The target is Killer suppression protein HigA, from Burkholderiales.

Target sequence: MGLEVAFRSKELRSTCESPAKAKRELGEGAAAALRRYLADLEAAETVAELVEMGLDFENCGSKVGLIRFGLSEGRHLYCEVNHQHVPMSGEAVDWSKVSRLKVIHIGGDL

Starting nanobody, numbered sequentially along the chain: EVQLVESGGGLVQPGGSLTLSCAASGFTVSTSNMAWYRQAPGKKRELVAAILNDGFTVYMDSVKGRFTISRDNAKNSVYLQMNSLRAEDTAVYYCARREGYDGREASWGQGTLVTVSS

The predicted pose of the binder on its target:
Amino acid sequence: MGLEVAFRSKELRSTCESPAKAKRELGEGAAAALRRYLADLEAAETVAELVEMGLDFENCGSKVGLIRFGLSEGRHLYCEVNHQHVPMSGEAVDWSKVSRLKVIHIGGDL
Amino acid sequence: EVQLVESGGGLVQPGGSLTLSCAASGFTVSTSNMAWYRQAPGKKRELVAAILNDGFTVYMDSVKGRFTISRDNAKNSVYLQMNSLRAEDTAVYYCARREGYDGREASWGQGTLVTVSS
């Protein structure tokens, strides 16, 4: 059982679930990176486990629980924590308790 | 130019302690994802501990409760406190900056050898 991944819109879901659409919209390199990230999300139980697996992400700083994964060619996969209350450990998100994410944007910088 | 310089390795008895240090230049530690990796002879390099740019820490299971990663933003440095050392902790330890934009690429230091003799 992996991370639960929700989508902000039907369009975002369609891009993530259709390799042809992803390639058309993002280009081959970014689409391949997207597929790899989605597979890693499905394999991990929590966001902290992604770090243990060697996957890197960046806290965006503009919103608690907003993170992004680098795609090739300057694009990113943006996700936010999808829990009713963001789990916290002091001032940081407690990523070991985050098992739900929502894809909110795929593309250039927000 | 990014530079990472590890120090503090050495020979220690099982059950002993060591503190590894990593001095960084060319970038800011406090806004970066930083990690310690180790590589024993004949083995692949493995993640030991990471500290994310928000301060969240991650540890491999075999070191949880024994090792602590920390940073000192004023000194632009990262540390690994290693307690209750075991023979299987023997390895070259590397400090690394993990790049957030390019996925799994990292900048590496030269490494510092930790030997735990039984």

All structures and effects on binding described here are computed, not measured.

## Mutant 1: F56R, Y101L and R104D

In the starting binder, F56 lies against target A48, D94, W95 and S96, while Y101 grazes target G70 and L71. Binder R104 forms a salt bridge with target D40, near the like charge of R36. Together, F56R, Y101L and R104D are expected to hurt, and the starting design remains the current lead. The mutant cannot be placed reliably on the target, so the cause is unresolved.

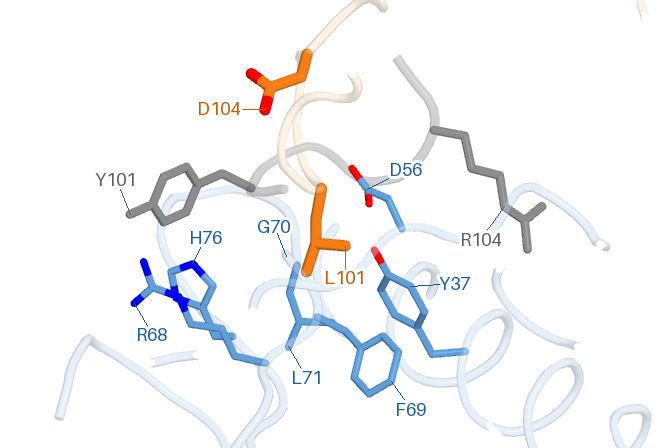
Y101L and R104D overlaid on the earlier pose near target Y37, D56, G70 and L71, with old side chains gray, new ones orange and target residues blue. Dashes in these pictures mark polar contacts in a single prediction; the discussion ignores those that don't recur across predictions.

## Mutant 2: N53G, V58W and E99R

Binder N53 hydrogen-bonds to target N59, V58 rests on target V51 and E52, and E99 has marginal contact with target D56. Combining N53G, V58W and E99R gives a large predicted gain, and all three are carried forward. W58 covers the same two residues as valine, G53 has no stable contact, and R99 remains peripheral. The broader indole surface or a more flexible CDR2 may contribute, but neither is tested alone.

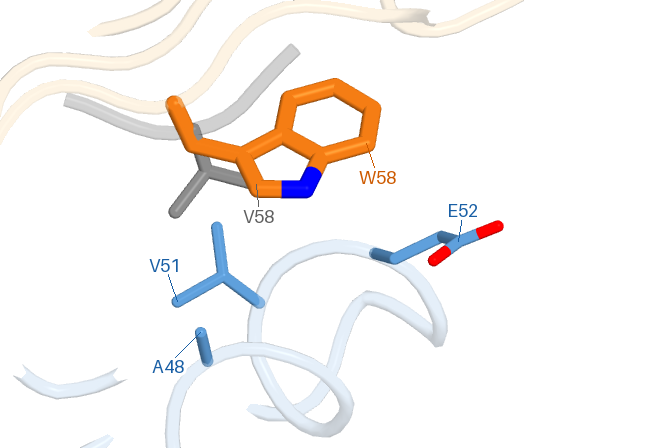
V58W beside target A48, V51 and E52.

## Mutant 3: G55A, G100L and D102R

These edits enlarge three lightly engaged binder residues: G55 near target A92, G100 near target D56, and D102 near target G54, L55 and D56. The mutant is far inferior by the score. No dependable complex emerges, possibly because the loops need one or both glycines to adopt their shape.

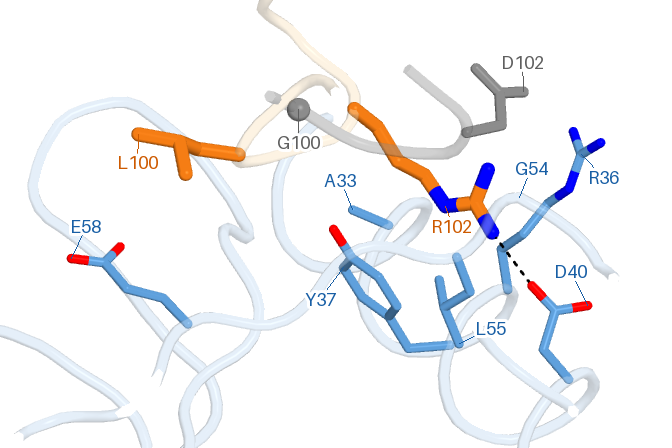
G100L and D102R with target R36, Y37, D40 and L55.

## Mutant 4: R98Y

In CDR3, binder R98 hydrogen-bonds to the backbone of target V51, G54 and L55 and lies against G54. R98Y is expected to help and joins the current lead.

The tyrosine keeps the bond to target V51 and spreads across V51, G54, L55 and D56. Binder N33 trades its bond to the backbone of target F57 for one to L55, and gains packing and a backbone bond with D56. Binder W58 loses contact with target V51. A flat ring probably covers this stretch of target backbone better than a flexible arginine does.

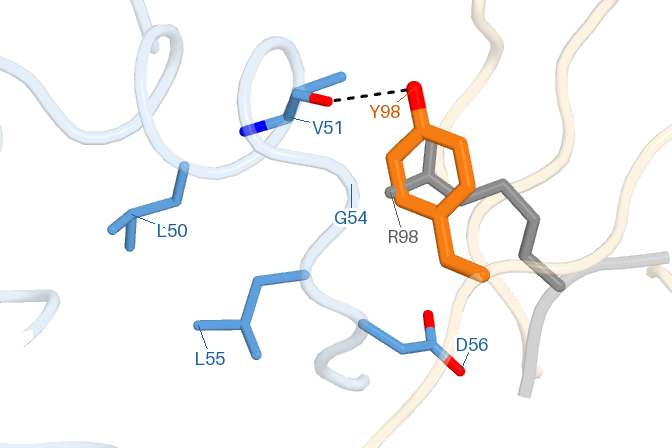
R98Y among target V51, G54, L55 and D56.

## Mutant 5: G53A, Y98T and Y101F

In the current lead, the backbone of binder G53 bonds to target N59, and Y98 covers target V51 and G54 to D56. Binder Y101 now sits against target A33, R36, Y37, D40 and L55, with a hydrogen bond to D40 and a backbone bond to Y37. G53A, Y98T and Y101F bring a large predicted loss, with no reliable binding geometry. Reduced flexibility at 53, the missing ring at 98 and the missing hydroxyl at 101 are all plausible causes.

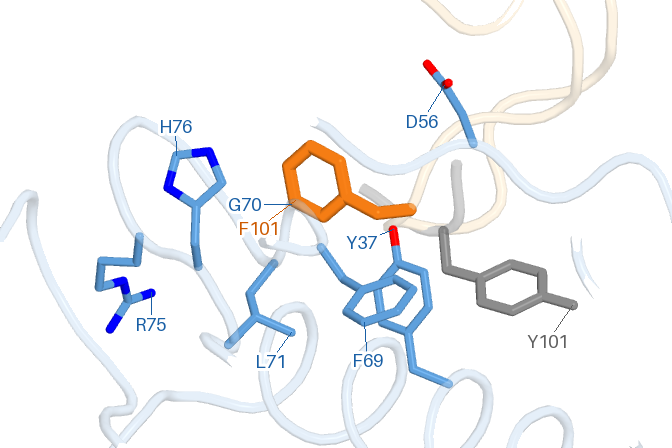
Y101F overlaid on the earlier pose near target Y37, D56, G70 and L71.

## Mutant 6: S32G

S32G removes a CDR1 side chain at a position that only brushes target D56. The mutant is superior by the score and becomes the current lead. G32 lightly touches target D56 and F57, while binder N33 loses its packing against D56 and binder R99 loses bonds to the backbone of target M53 and G54. These contacts do not explain the gain, although glycine may relieve strain in the loop.

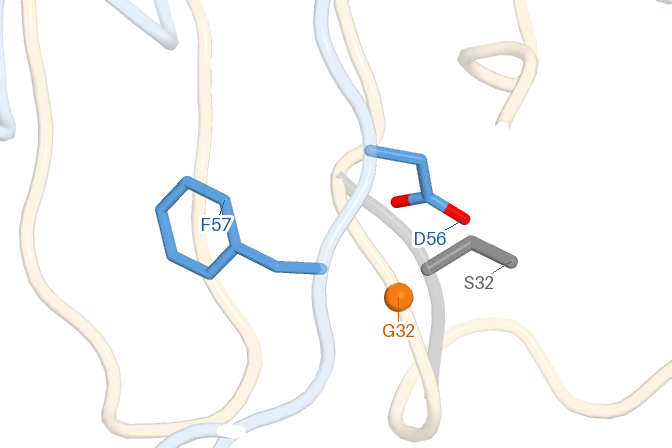
S32G next to target D56 and F57.

## Mutant 7: Y101L

Y101L replaces the binder tyrosine that rests on the target helix from A33 to D40 and bonds to Y37 and D40. This edit is expected to hurt greatly, and the mutant's placement is uncertain. Leucine is hydrophobic but has neither a ring nor a hydroxyl, which suggests that the site depends on one or both.

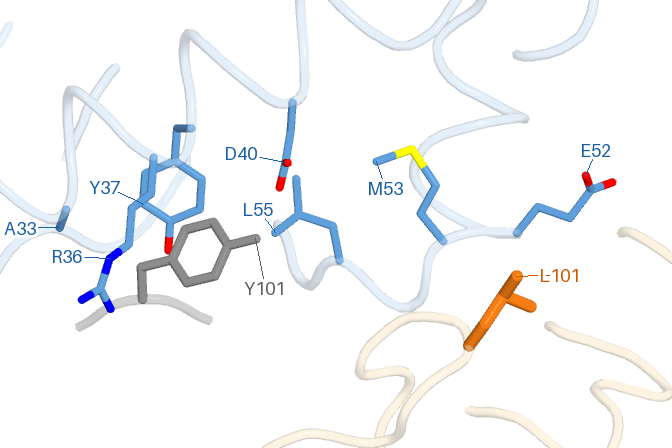
Y101L overlaid on the earlier pose against target A33, R36, Y37 and D40.

## Mutant 8: T31I, L52I and R104Y

Binder T31 skims target F57 and E58, L52 nestles against target V51, F57 and W95, and R104 now forms a salt bridge with target D56. With T31I, L52I and R104Y, the predicted loss is large. I31 remains marginal and I52 keeps the same partners, but Y104 makes no lasting contact. The lost charge pair is the most visible explanation, though either isoleucine could also fit poorly.

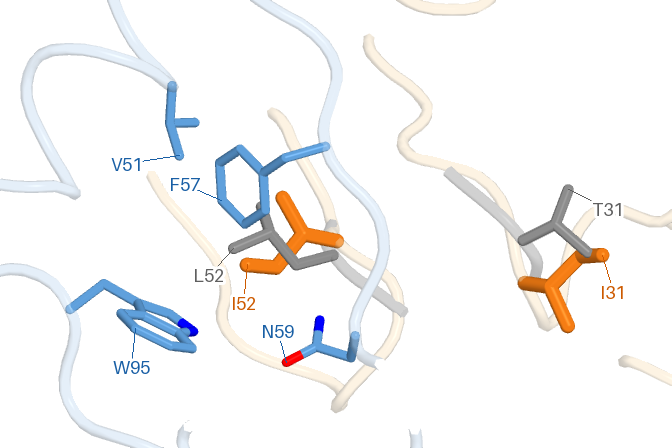
L52I and T31I with target V51, F57, N59 and W95.

## Mutant 9: F56I

The ring of binder F56 lies against target A48, D94 and W95. F56I leaves the design far inferior by the score, without a trustworthy model of the complex. A shorter, branched side chain probably cannot reproduce the broad aromatic contact.

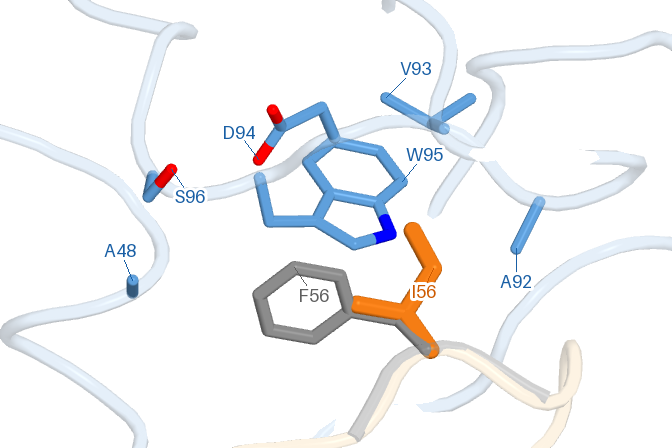
F56I overlaid on the earlier pose beside target A48, D94 and W95.

## Mutant 10: N33V, D54T and Y98I

Binder N33 hydrogen-bonds to target L55 and D56, both of which Y98 also covers. Binder D54 bonds to target N59, V93 and W95 and touches A92. A large predicted loss follows from N33V, D54T and Y98I. No binding mode is well defined, and the possible costs of losing polar groups and losing the ring cannot be separated.

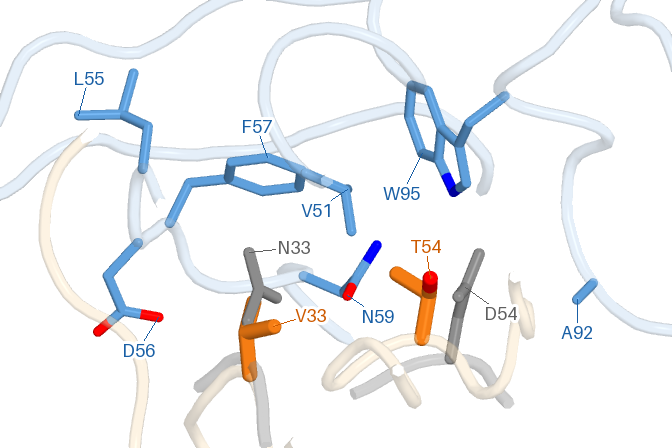
D54T and N33V overlaid on the earlier pose near target L55, D56, N59 and W95.

## Mutant 11: R99K, Y101K and D102E

Binder R99 pairs backbone to backbone with target D56, Y101 engages the target helix around Y37, and D102 leans on target G70 and L71. R99K, Y101K and D102E are expected to hurt substantially.

K99 scarcely reaches target D56, K101 bonds to the backbone of target E52 instead of its former partners, and E102 has no persistent contact. Binder N33 shifts to target F57, binder L47 leaves target E52, and binder D61 approaches that residue's like charge. Although Y98 gains a bond to target L55, the rearrangement apparently cannot make up for the lost CDR3 contacts.

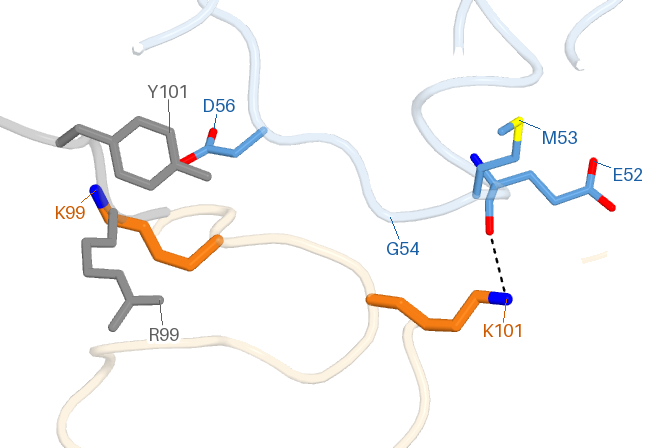
Y101K and R99K near target E52, M53, G54 and D56, with the old binder overlaid on the new pose.

## Mutant 12: D54E

D54E adds one methylene to the binder aspartate that bonds to target N59, W95 and the backbone of V93. The result is a large predicted loss. Glutamate keeps the bond to W95 but loses the other two. Binder G53 also loses its bond to target N59 and L47 its contact with target E52, while R99 gains bonds to target M53 and G54. Since charge is unchanged, side-chain length appears to be what matters.

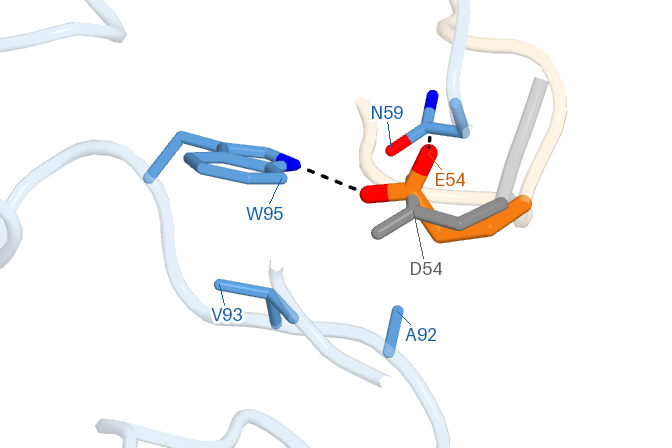
D54E among target N59, A92, V93 and W95.

## Mutant 13: Y98R

Y98R restores arginine where the binder's ring covers target V51, G54, L55 and D56. By the score, the reversion is far inferior. Arginine recovers its bonds to the target backbone but packs only against G54. Binder N33 returns to its starting contacts, and L47 moves from target E52 to V51. As in mutant 4, broad packing seems more valuable here than extra hydrogen bonds.

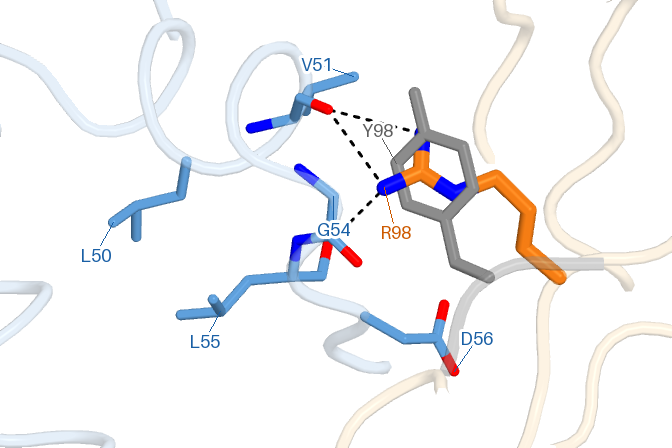
Y98R beside target V51, G54, L55 and D56.

## Mutant 14: A50K, W58Y and R99Y

Binder A50 is just in reach of target V51, W58 both contacts and hydrogen-bonds to target E52, and R99 bonds to the backbone of target D56. A50K, W58Y and R99Y are expected to hurt considerably. The modelled complex is too uncertain to interpret, though a long lysine could crowd position 50 and tyrosine may not match the indole's fit.

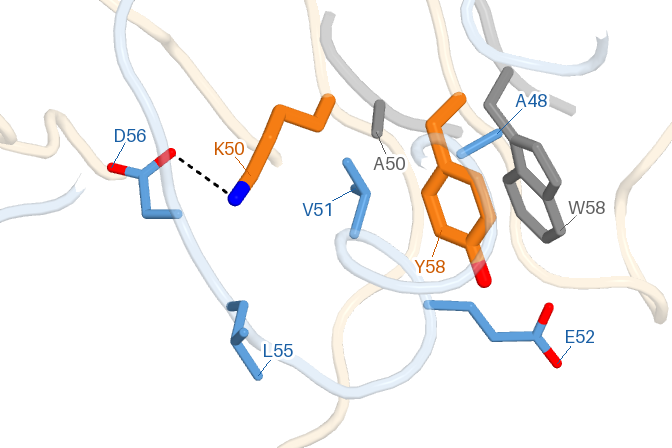
W58Y and A50K with target A48, V51 and E52.

## Mutant 15: Y98V

Y98V puts a small, branched residue in place of the binder tyrosine that bonds to target V51 and spans G54 to D56. The predicted loss is large. Valine reaches only target D56, and binder N33 exchanges its bonds to target L55 and D56 for one to F57. Hydrophobicity without the tyrosine's reach appears insufficient.

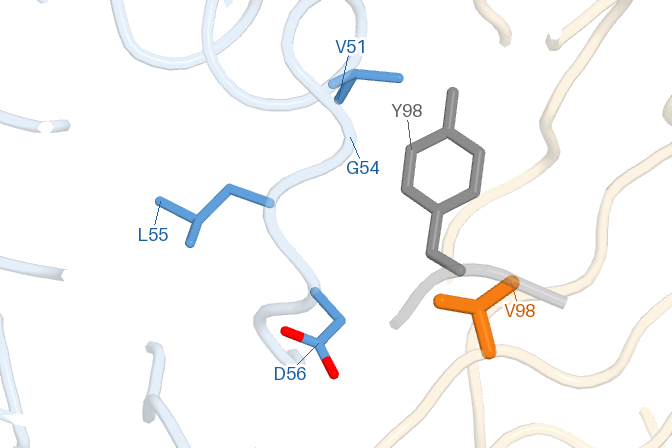
Y98V near target V51, G54, L55 and D56.

## Mutant 16: G55F

G55F introduces a ring at a CDR2 position that makes only glancing contact with target A92. This mutant is far inferior by the score and has no convincing placement. The glycine lies between binder D54 and F56, and may permit a turn that positions both.

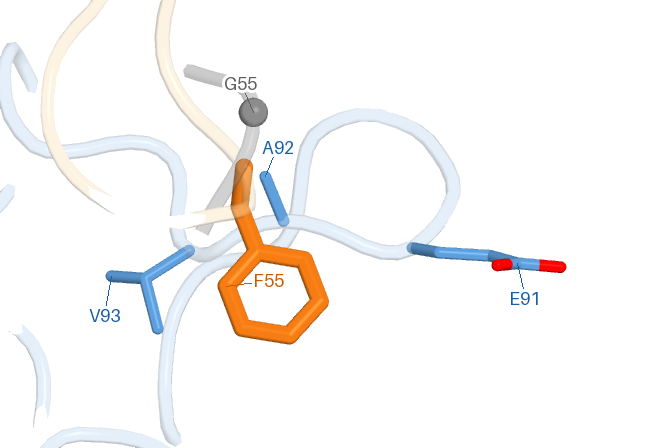
G55F overlaid on the earlier pose beside target E91, A92 and V93.

## Mutant 17: G53D

Binder G53 bonds through its backbone to target N59. Adding a carboxylate with G53D is expected to hurt markedly, and no new contacts can be assigned with confidence. The starting design accommodates the similarly sized asparagine, so repulsion from nearby target E58 may matter alongside any loss of backbone freedom.

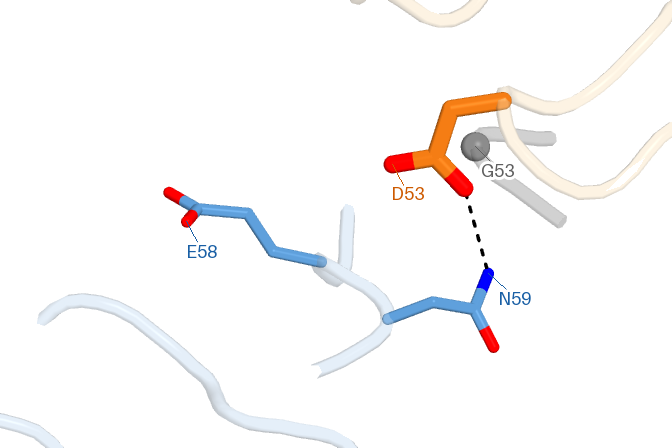
G53D next to target E58 and N59.

## Mutant 18: T31I, G100V and Y101E

Binder T31 lightly touches target F57 and E58, G100 grazes target Y37 and D56, and Y101 lies on the target helix bearing D40. T31I, G100V and Y101E produce a large predicted loss and leave the complex poorly defined. Glutamate would remove the ring and bring a like charge toward target D40, although the other edits may contribute.

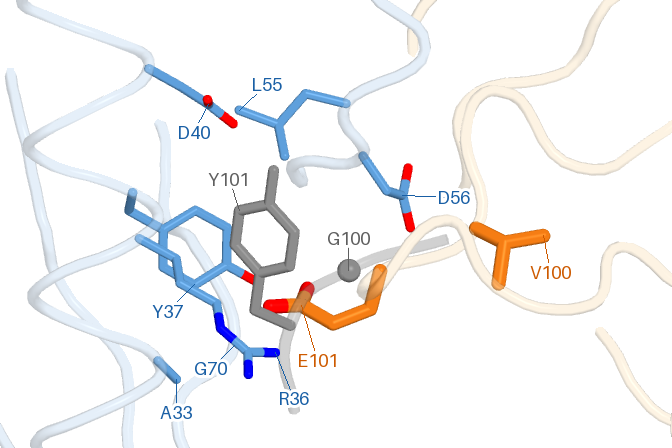
Y101E and G100V overlaid on the earlier pose near target R36, Y37, D40 and D56.

## The final design and the target's preferences

The best design is mutant 6, which carries S32G, N53G, V58W, R98Y and E99R. It is far superior to the start by the score, and its interface is predicted with confidence.

Final sequence: EVQLVESGGGLVQPGGSLTLSCAASGFTVSTGNMAWYRQAPGKKRELVAAILGDGFTWYMDSVKGRFTISRDNAKNSVYLQMNSLRAEDTAVYYCARYRGYDGREASWGQGTLVTVSS

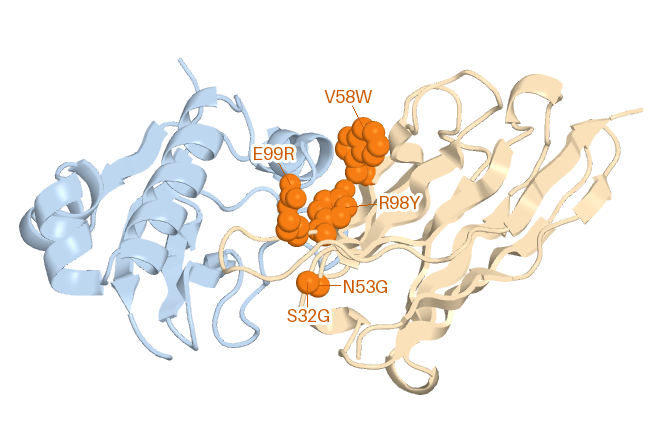
The final complex, with the target pale blue, the binder pale orange and side chains that differ from the start as orange spheres.

The predictions favor tyrosines at binder positions 98 and 101, the first covering target V51 and G54 to D56, the second lying on the target helix and bonding to D40. In CDR2, they favor a short aspartate at 54, bonding to target N59, V93 and W95, and an aromatic ring at 56 against target A48, D94 and W95. Single edits support each of these preferences, as well as glycine at binder positions 32, 53 and 55.

Other positions are changed only in combination, so the case for them is weaker. The modelled interface uses a polar N33 against target L55 and D56, a hydrophobic L52 against target V51, F57 and W95, the indole of W58 against target E52, and a positive R104 paired with target D56.

The predictions disfavor replacing the rings at binder positions 56, 98 and 101 with aliphatic or charged side chains, lengthening the acid at 54, adding an acid at 53, or adding bulk at 55. Overall, they favor broad aromatic contacts and closely fitted hydrogen bonds, presented by loops that keep their glycines.